The target is a PemK/MazF family toxin of a type II toxin-antitoxin system from Pseudonocardiales, possibly a single domain of it.

Target sequence: MIRRGEVWAYKPVIPRPGISTLRLIVSADALNAAEHLNHVLAVHILDQDLESELLAPRIGEHGWALVTTVERVVRSRLIEKVGEATSAEIAQVTNGLRVALALDPPPA

Starting antibody Fv, with VH and VL each numbered sequentially: VH: QVQLQQSGAELVRPGTSVKISCKASGYTSKNYFIGWVKQRPGHGLEWIGDILISSGVTNYNEKFKGKATLTADTSSSTAYMQLSSLTSEDSAVYFCATGYGVRYYWGQGTTLTVSS VL: DIQMTQSSSSFSVSLGDRTTITCKASEDIDEYLAWFQQKPGNAPRLLISGASNLYTGVPSRFSGSGSGKDYTLSITSLQTEDVATYYCQQTFGAIDTFGGGTKLEIK

In silico complex, binder last:
């Protein structure tokens, strides 16, 4: 089962821009568990530091999760789980997504 | 320019193994998959499997599990396919292929002949 | 694994005619389908990705359509250089299975 915060090797649909092969899963686990849906939501993990803790926080030794790359990914093309983000890293990505998408702040 | 260069033709005996190489050049990143395709006369194209150059993560067509083993040398950007327990059914042209950027690239093909 | 079926293995077609090649998937592939052209002695050439997106440098007489399980490649005004074998490929599943191919011949 695919879970929020997992880092996966992803086989992208070719040819297209943004050819990173690592994805951080950012969709809710309720959506991830809905196996009849062909897609989940993920952001790209890049191998270059963009020097933005808000938009591209570091995810362990995997790289930097650029939140503006959020997209649907085809579930069957997530080939292998290669790691997990820490709770703190997930919180940074969540905050970056909230800001990038102009979402309301979380409840107090 | 991005280019895929495969190793040369092979003539081998049944029951042996062979290793075919596919060297990628002109890439600015190691984060791409190299796929492998078999083509026998009259049988069309068959996807064997693929490998991520940066990590060696593999994905196999179930039909080719146990027949094909994919490996990669990340530093040289070279993918390898080893075919084991060769039979006449393995005689084919084998291609490597990859999508990178907005382009799709094929190697020139490697002819394998398995002859008693 | 997702099976791809091209029901016709060959067509004989006149120059200038319109022809269509069909491809059927064993399950819904959500338009994650590519078409390739291959001439003898050469590697395949990508024509169309995403069911309908014409690849750079491919003549506009080629077009693709379809959804769900059923896809078509159309060639209008067939030319001599279009004599080739045409393969569909799904890119929805974990492996990128091909159809059996359709050979076009001029008669």
């Amino acid at each position: 089962m695919i879970r929020r915060g997992e880092v996966w090797a992803y086989k992208p649909v070719i040819p297209r821009p943004g050819i990173s092969t690592l994805r951080l899963i950012v969709s809710a686990d309720a959506l991830n568990a809905a196996e009849h849906l062909n897609h989940v939501l993920a952001v790209h993990i890049l191998d270059q530091d963009l020097e933005s803790e808000l938009l591209a926080p570091r995810i362990g030794e995997h790289g930097w999760a650029l939140v503006t790359t959020v997209e649907r990914v085809v579930r069957s093309r997530l080939i292998e789980k290669v790691g997990e983000a820490t709770s703190a890293e997930i919180a940074q990505v969540t905050n970056g997504l909230r800001v990038a998408l102009a979402l309301d702040p979380p409840p107090a | 320019q991005v280019q895929l260069q495969q190793s040369g033709a092979e003539l081998v005996r049944p029951g042996t193994s062979v290793k075919i190489s596919c060297k990628a050049s002109g890439y600015t990143s190691k984060n791409y998959f190299i796929g492998w395709v078999k083509q026998r006369p009259g049988h069309g194209l068959e996807w064997i499997g693929d490998i991520l150059i940066s990590s060696g993560v593999t994905n196999y067509n179930e039909k080719f599990k146990g027949k094909a083993t994919l490996t990669a040398d990340t530093s040289s950007s070279t993918a390898y396919m080893q075919l084991s327990s060769l039979t006449s059914e393995d005689s084919a042209v084998y291609f490597c292929a990859t999508g990178y950027g907005v382009r799709y690239y094929w190697g020139q093909g490697t002819t394998l002949t398995v002859s008693s | 694994d997702i099976q791809m079926t091209q029901s016709s293995s060959s067509f004989s077609v006149s120059l200038g005619d319109r022809t269509t090649i069909t491809c059927k998937a064993s399950e819904d592939i959500d338009e994650y389908l590519a078409w390739f052209q291959q001439k003898p002695g050469n590697a395949p050439r990508l024509l169309i990705s995403g069911a309908s997106n014409l690849y750079t440098g491919v003549p506009s007489r080629f077009s693709g359509s379809g959804s769900g399980k059923d896809y078509t490649l159309s060639i209008t005004s067939l030319q001599t250089e279009d004599v080739a074998t045409y393969y569909c490929q799904q890119t929805f599943g974990a492996i990128d299975t091909f159809g059996g191919g359709t050979k076009l011949e001029i008669k």

All structures and binding effects described here are computed predictions rather than measurements.

The first design combines VH Val57 to Phe with VL Ala94 to Phe, and it is predicted to bind far more weakly than the starting Fv. Originally, Val57 in CDR-H2 rests against target Glu80, and the backbone of Ala94 in CDR-L3 hydrogen-bonds to target Lys11. The mutant cannot be placed reliably on the target. Either ring may be too bulky, but the two effects cannot be separated. The starting Fv remains the reference.

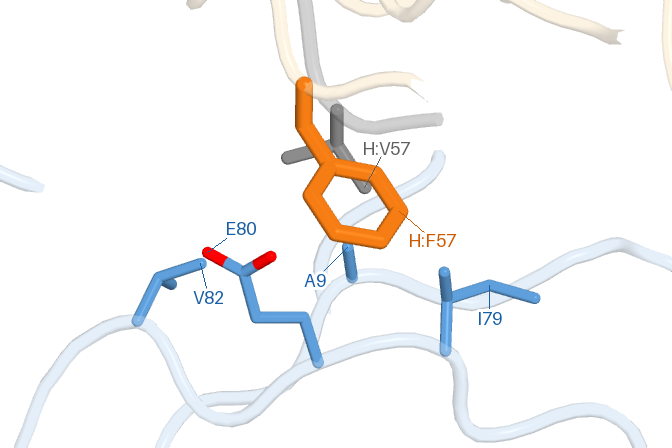
VH Val57 to Phe near target Ala9, Ile79, Glu80 and Val82, with the old side chain gray, the new one orange and target residues blue. Throughout, dashed lines are the polar contacts of just the one model drawn; some don't hold up in repeat predictions, and the text doesn't count them.

With VL Thr91 to Gln, in CDR-L3, predicted affinity increases. Threonine offers only a backbone hydrogen bond to target Arg77. Glutamine keeps it, packs against target Val13 and hydrogen-bonds to the backbone of target Ile14. The longer side chain probably helps by bringing an amide within reach of that loop's main chain. This design becomes the reference.

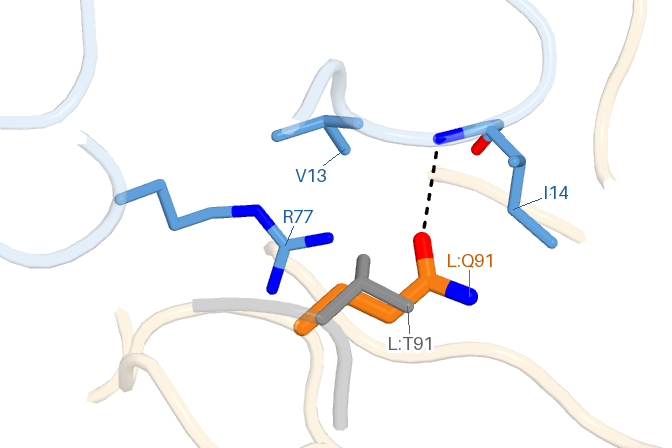
VL Thr91 to Gln with target Val13, Ile14 and Arg77.

Pairing VH Asp50 to Trp with VH Val57 to His, both in CDR-H2, gives a design that badly underperforms in silico. In the reference, Asp50 forms a salt bridge with target Lys11, while Val57 contacts target Ala9 and Glu80. No trustworthy binding pose emerges for the mutant. Replacing the lysine's charge partner with a large neutral ring is a plausible cause, though His57 may contribute. Neither mutation is kept.

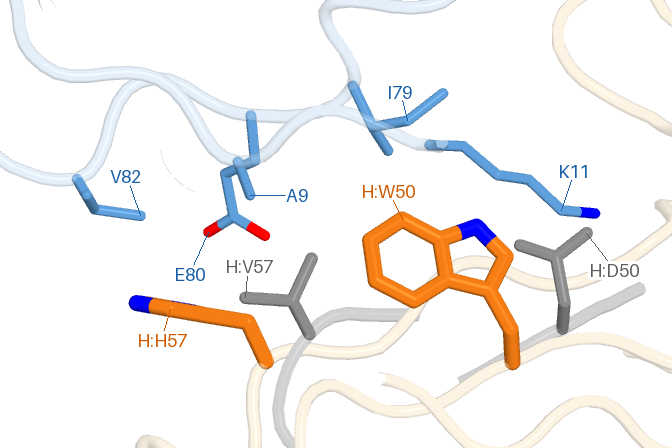
VH Asp50 to Trp and Val57 to His near target Ala9, Lys11, Ile79 and Glu80.

VH Val102 to Gly leaves predicted affinity essentially unchanged. Both residues only graze target Pro15, Arg16 and Pro17, so this CDR-H3 side chain seems to add little. The reference keeps valine.

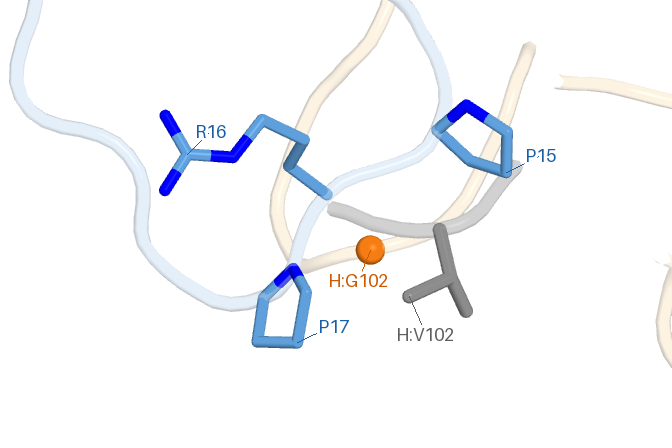
VH Val102 to Gly beside target Pro15, Arg16 and Pro17.

The design carrying VH Phe33 to Trp, in CDR-H1, is predicted to bind more tightly. Phenylalanine lies against target Tyr10, Lys11 and Thr21. Tryptophan gives up Thr21, keeps the other two, reaches target Ala9 and Ile79, and hydrogen-bonds to the Tyr10 backbone. Indole offers a broader face and an NH donor that phenylalanine lacks, which likely explains the gain. Trp33 joins the reference.

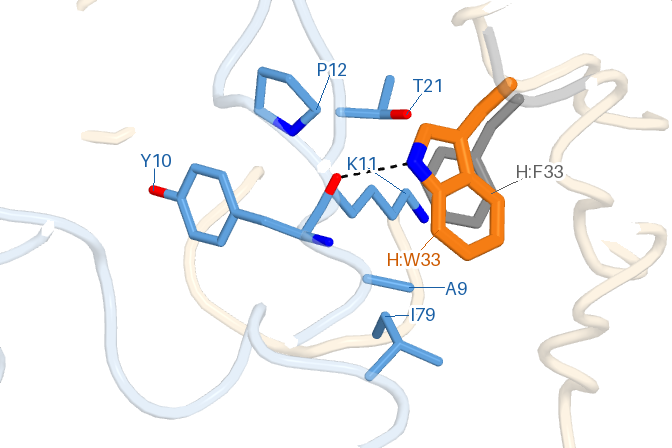
VH Phe33 to Trp among target Ala9, Tyr10, Lys11, Thr21 and Ile79.

For VL Ala94 to Ser, the predicted effect is neutral. The hydrogen bond to target Lys11 comes from the main chain and survives, while the small hydroxyl finds no new partner. Alanine stays.

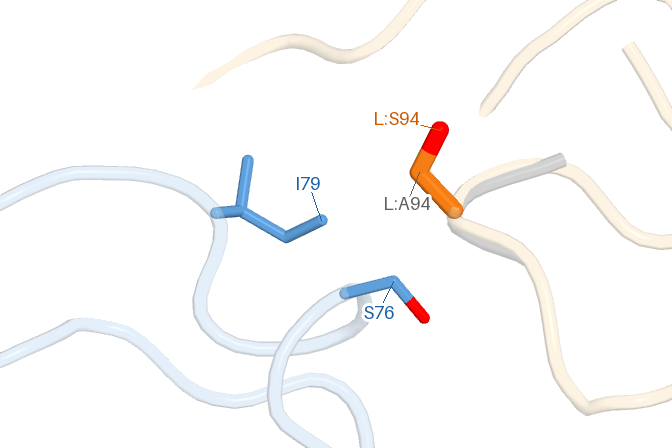
VL Ala94 to Ser near target Ser76 and Ile79.

Changing VH Thr58 to Asp makes little difference to predicted affinity. Either residue at this CDR-H2 position barely reaches target Ile79. Elsewhere, VL Ser49 loses contact with target Pro15, at no evident cost. The mutation is set aside.

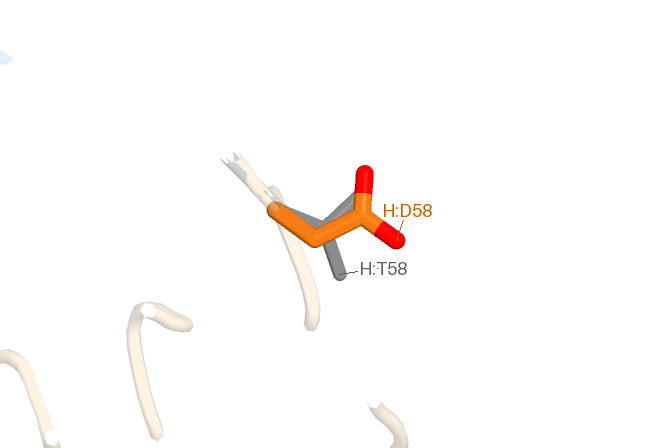
VH Thr58 to Asp, with no target residue close enough to draw.

VH Val57 to Ile together with VH Gly99 to Asp outperforms the reference in silico. Ile57 retains the contact with target Glu80 but not with Ala9. In CDR-H3, Asp99 packs against target Ile14, which glycine hardly reaches. Meanwhile, VH Trp33 loses target Ala9, and VH Gly101 loses a backbone hydrogen bond to target Arg16. Filling space beside Ile14 may help, but these mixed changes do not clearly explain the gain, and neither mutation can be credited alone. Both enter the reference.

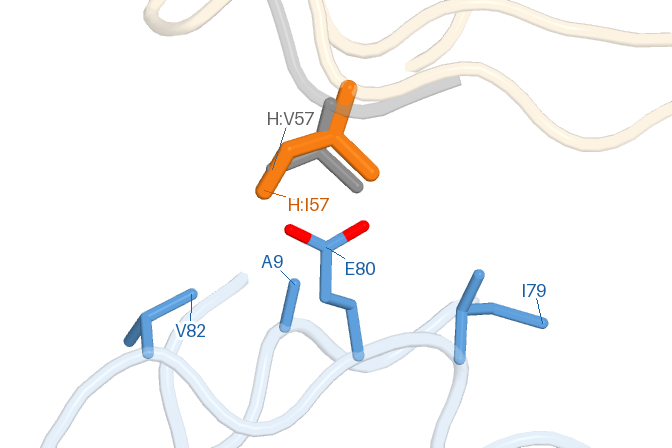
VH Val57 to Ile near target Ala9, Ile79, Glu80 and Val82.

When VL Tyr32 to Gln accompanies VL Asp96 to Trp, predicted affinity decreases sharply. Tyr32 in CDR-L1 covers target Val13, His39 and Val74 and hydrogen-bonds to His39. Glutamine keeps only Val13 and bonds to target Arg77 instead. Asp96 in CDR-L3 forms salt bridges with target Lys11 and Arg77, which tryptophan trades for packing along Lys11 to Ile14. The backbone bond to Arg77 also shifts from VL Gly93 to VL Phe92, and VH Ser29 leaves target Ile19. The new packing apparently cannot offset the combined loss of charge pairing and tyrosine contacts, and the reference stands.

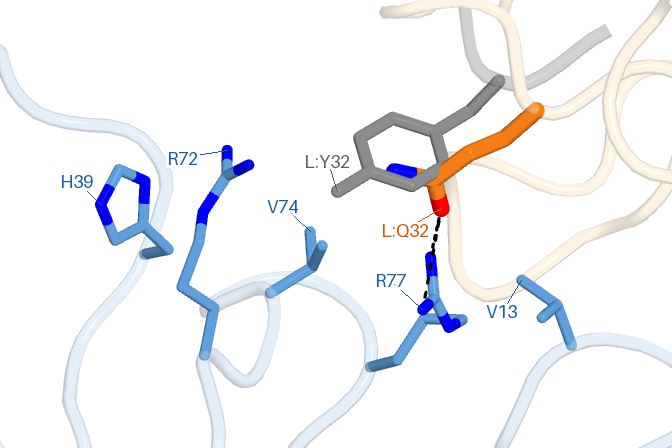
VL Tyr32 to Gln with target Val13, His39, Val74 and Arg77.

Predicted affinity is lower with VH Asn31 to Val plus VL Ala94 to Val. Asn31 in CDR-H1 brushes target Ile19, Thr21 and Asp47, whereas valine makes no lasting contact. Val94 keeps the backbone bond to target Lys11 and adds packing on target Ile79. However, VL Gln91 loses its backbone bond to target Arg77, and VH Ser29 loses target Ile19. A branched residue at 94 may displace CDR-L3, although either mutation could be responsible. Both are dropped.

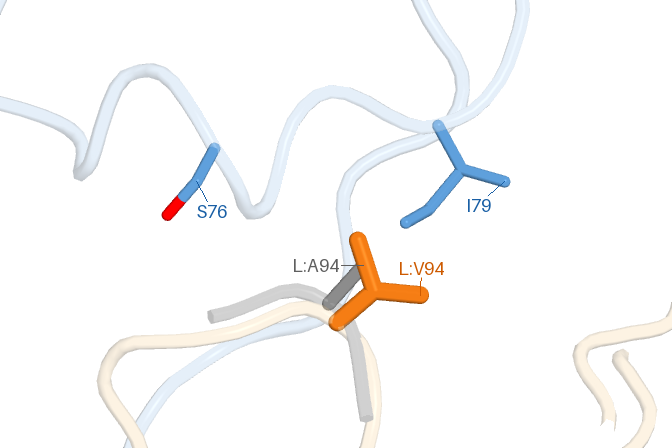
VL Ala94 to Val near target Ser76 and Ile79.

VL Phe92 to Thr has a strongly negative predicted effect. The phenyl ring in CDR-L3 lies against target Asn38 and Val74. Threonine preserves the backbone hydrogen bond to target Ser76 but loses both of those contacts, probably because it is too short to replace them. A new contact between VH Trp33 and target Thr21 does not compensate, so the reference retains phenylalanine.

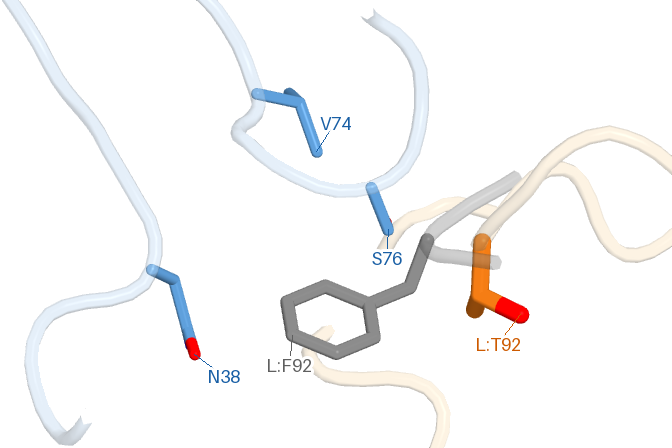
VL Phe92 to Thr with target Asn38, Val74 and Ser76.

A design with VH Leu52 to Ile and VL Phe92 to Asn performs on a par with the reference in silico. In CDR-H2, Ile52 packs against target Thr21 as leucine does. Asn92 gives up the ring's packing but hydrogen-bonds to target Asn38 and keeps the backbone bond to Ser76. VH Asn31 also gains packing and a hydrogen bond with target Thr21, and VH Ile57 reaches target Ala9. The contrast with threonine suggests that engaging Asn38 matters, though the VH gains could be masking a cost. Neither mutation is adopted.

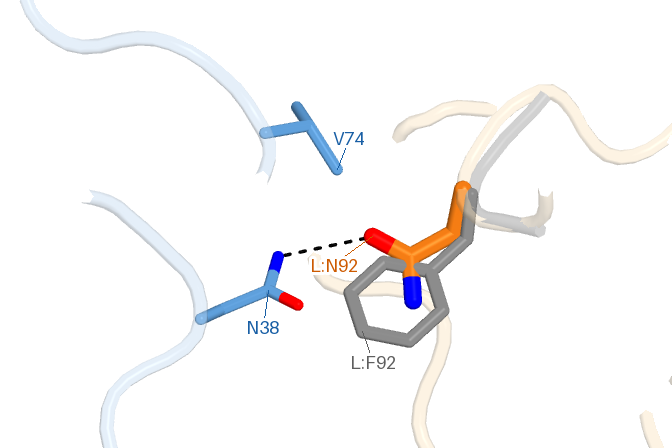
VL Phe92 to Asn beside target Asn38 and Val74.

Predicted affinity holds steady with VH Ser54 to Asn. Neither residue at this CDR-H2 position contacts the target consistently, and serine is retained.

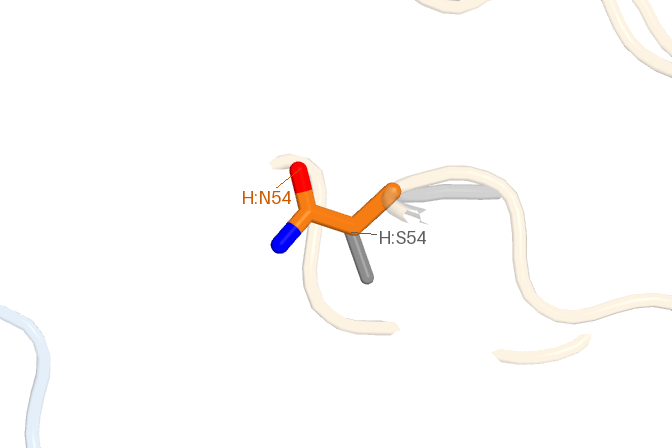
VH Ser54 to Asn, with no target residue near enough to show.

With VL Glu31 to Gly, the design is predicted to bind about as tightly as the reference. This CDR-L1 position has no stable target contact before or after. Framework residue VL Leu46 picks up target Ile14 without apparent benefit, and glutamate stays.

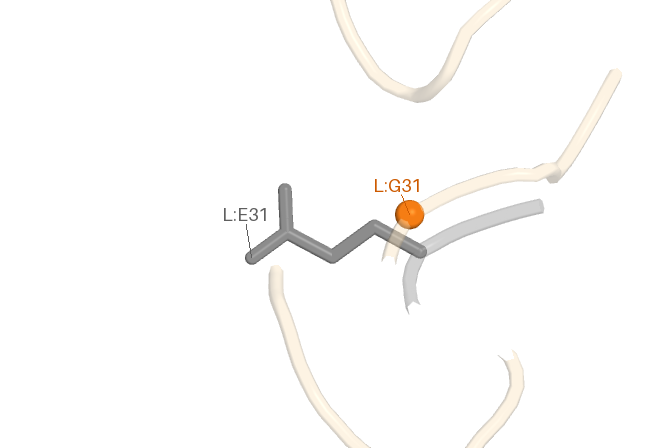
VL Glu31 to Gly, with no target residue in drawing range.

The predicted effect of VH Tyr104 to Val is negligible. Both side chains pack against target Ile14, suggesting that this CDR-H3 contact does not require an aromatic ring. The reference is unchanged.

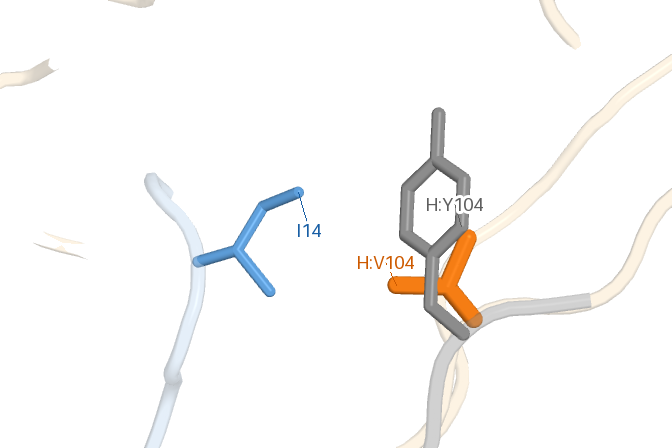
VH Tyr104 to Val beside target Ile14.

VH Asp99 to Leu yields much the same predicted affinity. Leucine extends the packing from target Ile14 to Pro12 and Val13, and VH Trp33 regains target Ala9, yet the extra contact brings no clear advantage. The negative charge at 99 therefore seems dispensable, although aspartate stays in the reference.

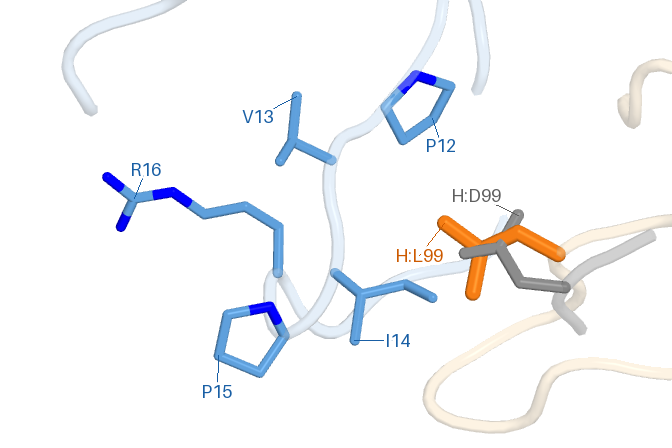
VH Asp99 to Leu along the target loop from Pro12 to Arg16.

The best design overall carries VH Phe33 to Trp, Val57 to Ile and Gly99 to Asp, plus VL Thr91 to Gln. It has a confidently modelled interface and is predicted to bind far more tightly than the starting Fv.

Final sequence: VH: QVQLQQSGAELVRPGTSVKISCKASGYTSKNYWIGWVKQRPGHGLEWIGDILISSGITNYNEKFKGKATLTADTSSSTAYMQLSSLTSEDSAVYFCATDYGVRYYWGQGTTLTVSS VL: DIQMTQSSSSFSVSLGDRTTITCKASEDIDEYLAWFQQKPGNAPRLLISGASNLYTGVPSRFSGSGSGKDYTLSITSLQTEDVATYYCQQQFGAIDTFGGGTKLEIK

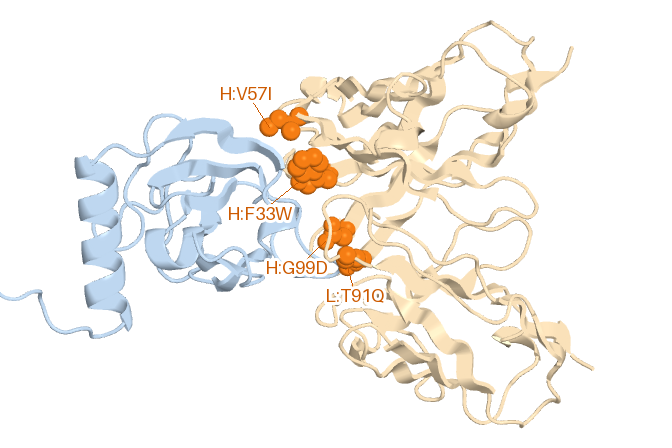
The final complex, with the target pale blue, the binder pale orange and side chains that differ from the start as orange spheres.

Against this target, the predictions favor side chains that both pack and hydrogen-bond to its backbone: tryptophan at VH 33 for target Tyr10, and glutamine at VL 91 for target Ile14. They also favor keeping aspartates at VH 50 and VL 96 for target Lys11 and Arg77, and tyrosine at VL 32 for target Val13, His39 and Val74, although these were changed only in paired mutations. VL 92 appears to need a side chain that engages target Asn38, either phenylalanine or possibly asparagine.

The favored designs have an aliphatic residue at VH 57, aspartate or leucine at VH 99, and alanine or serine at VL 94. The changes tried at VH 54, 58, 102 and 104 and at VL 31 matter little. The predictions argue against threonine at VL 92 and, less conclusively, against rings at VH 57, larger residues at VL 94 and trading salt bridges for bulk.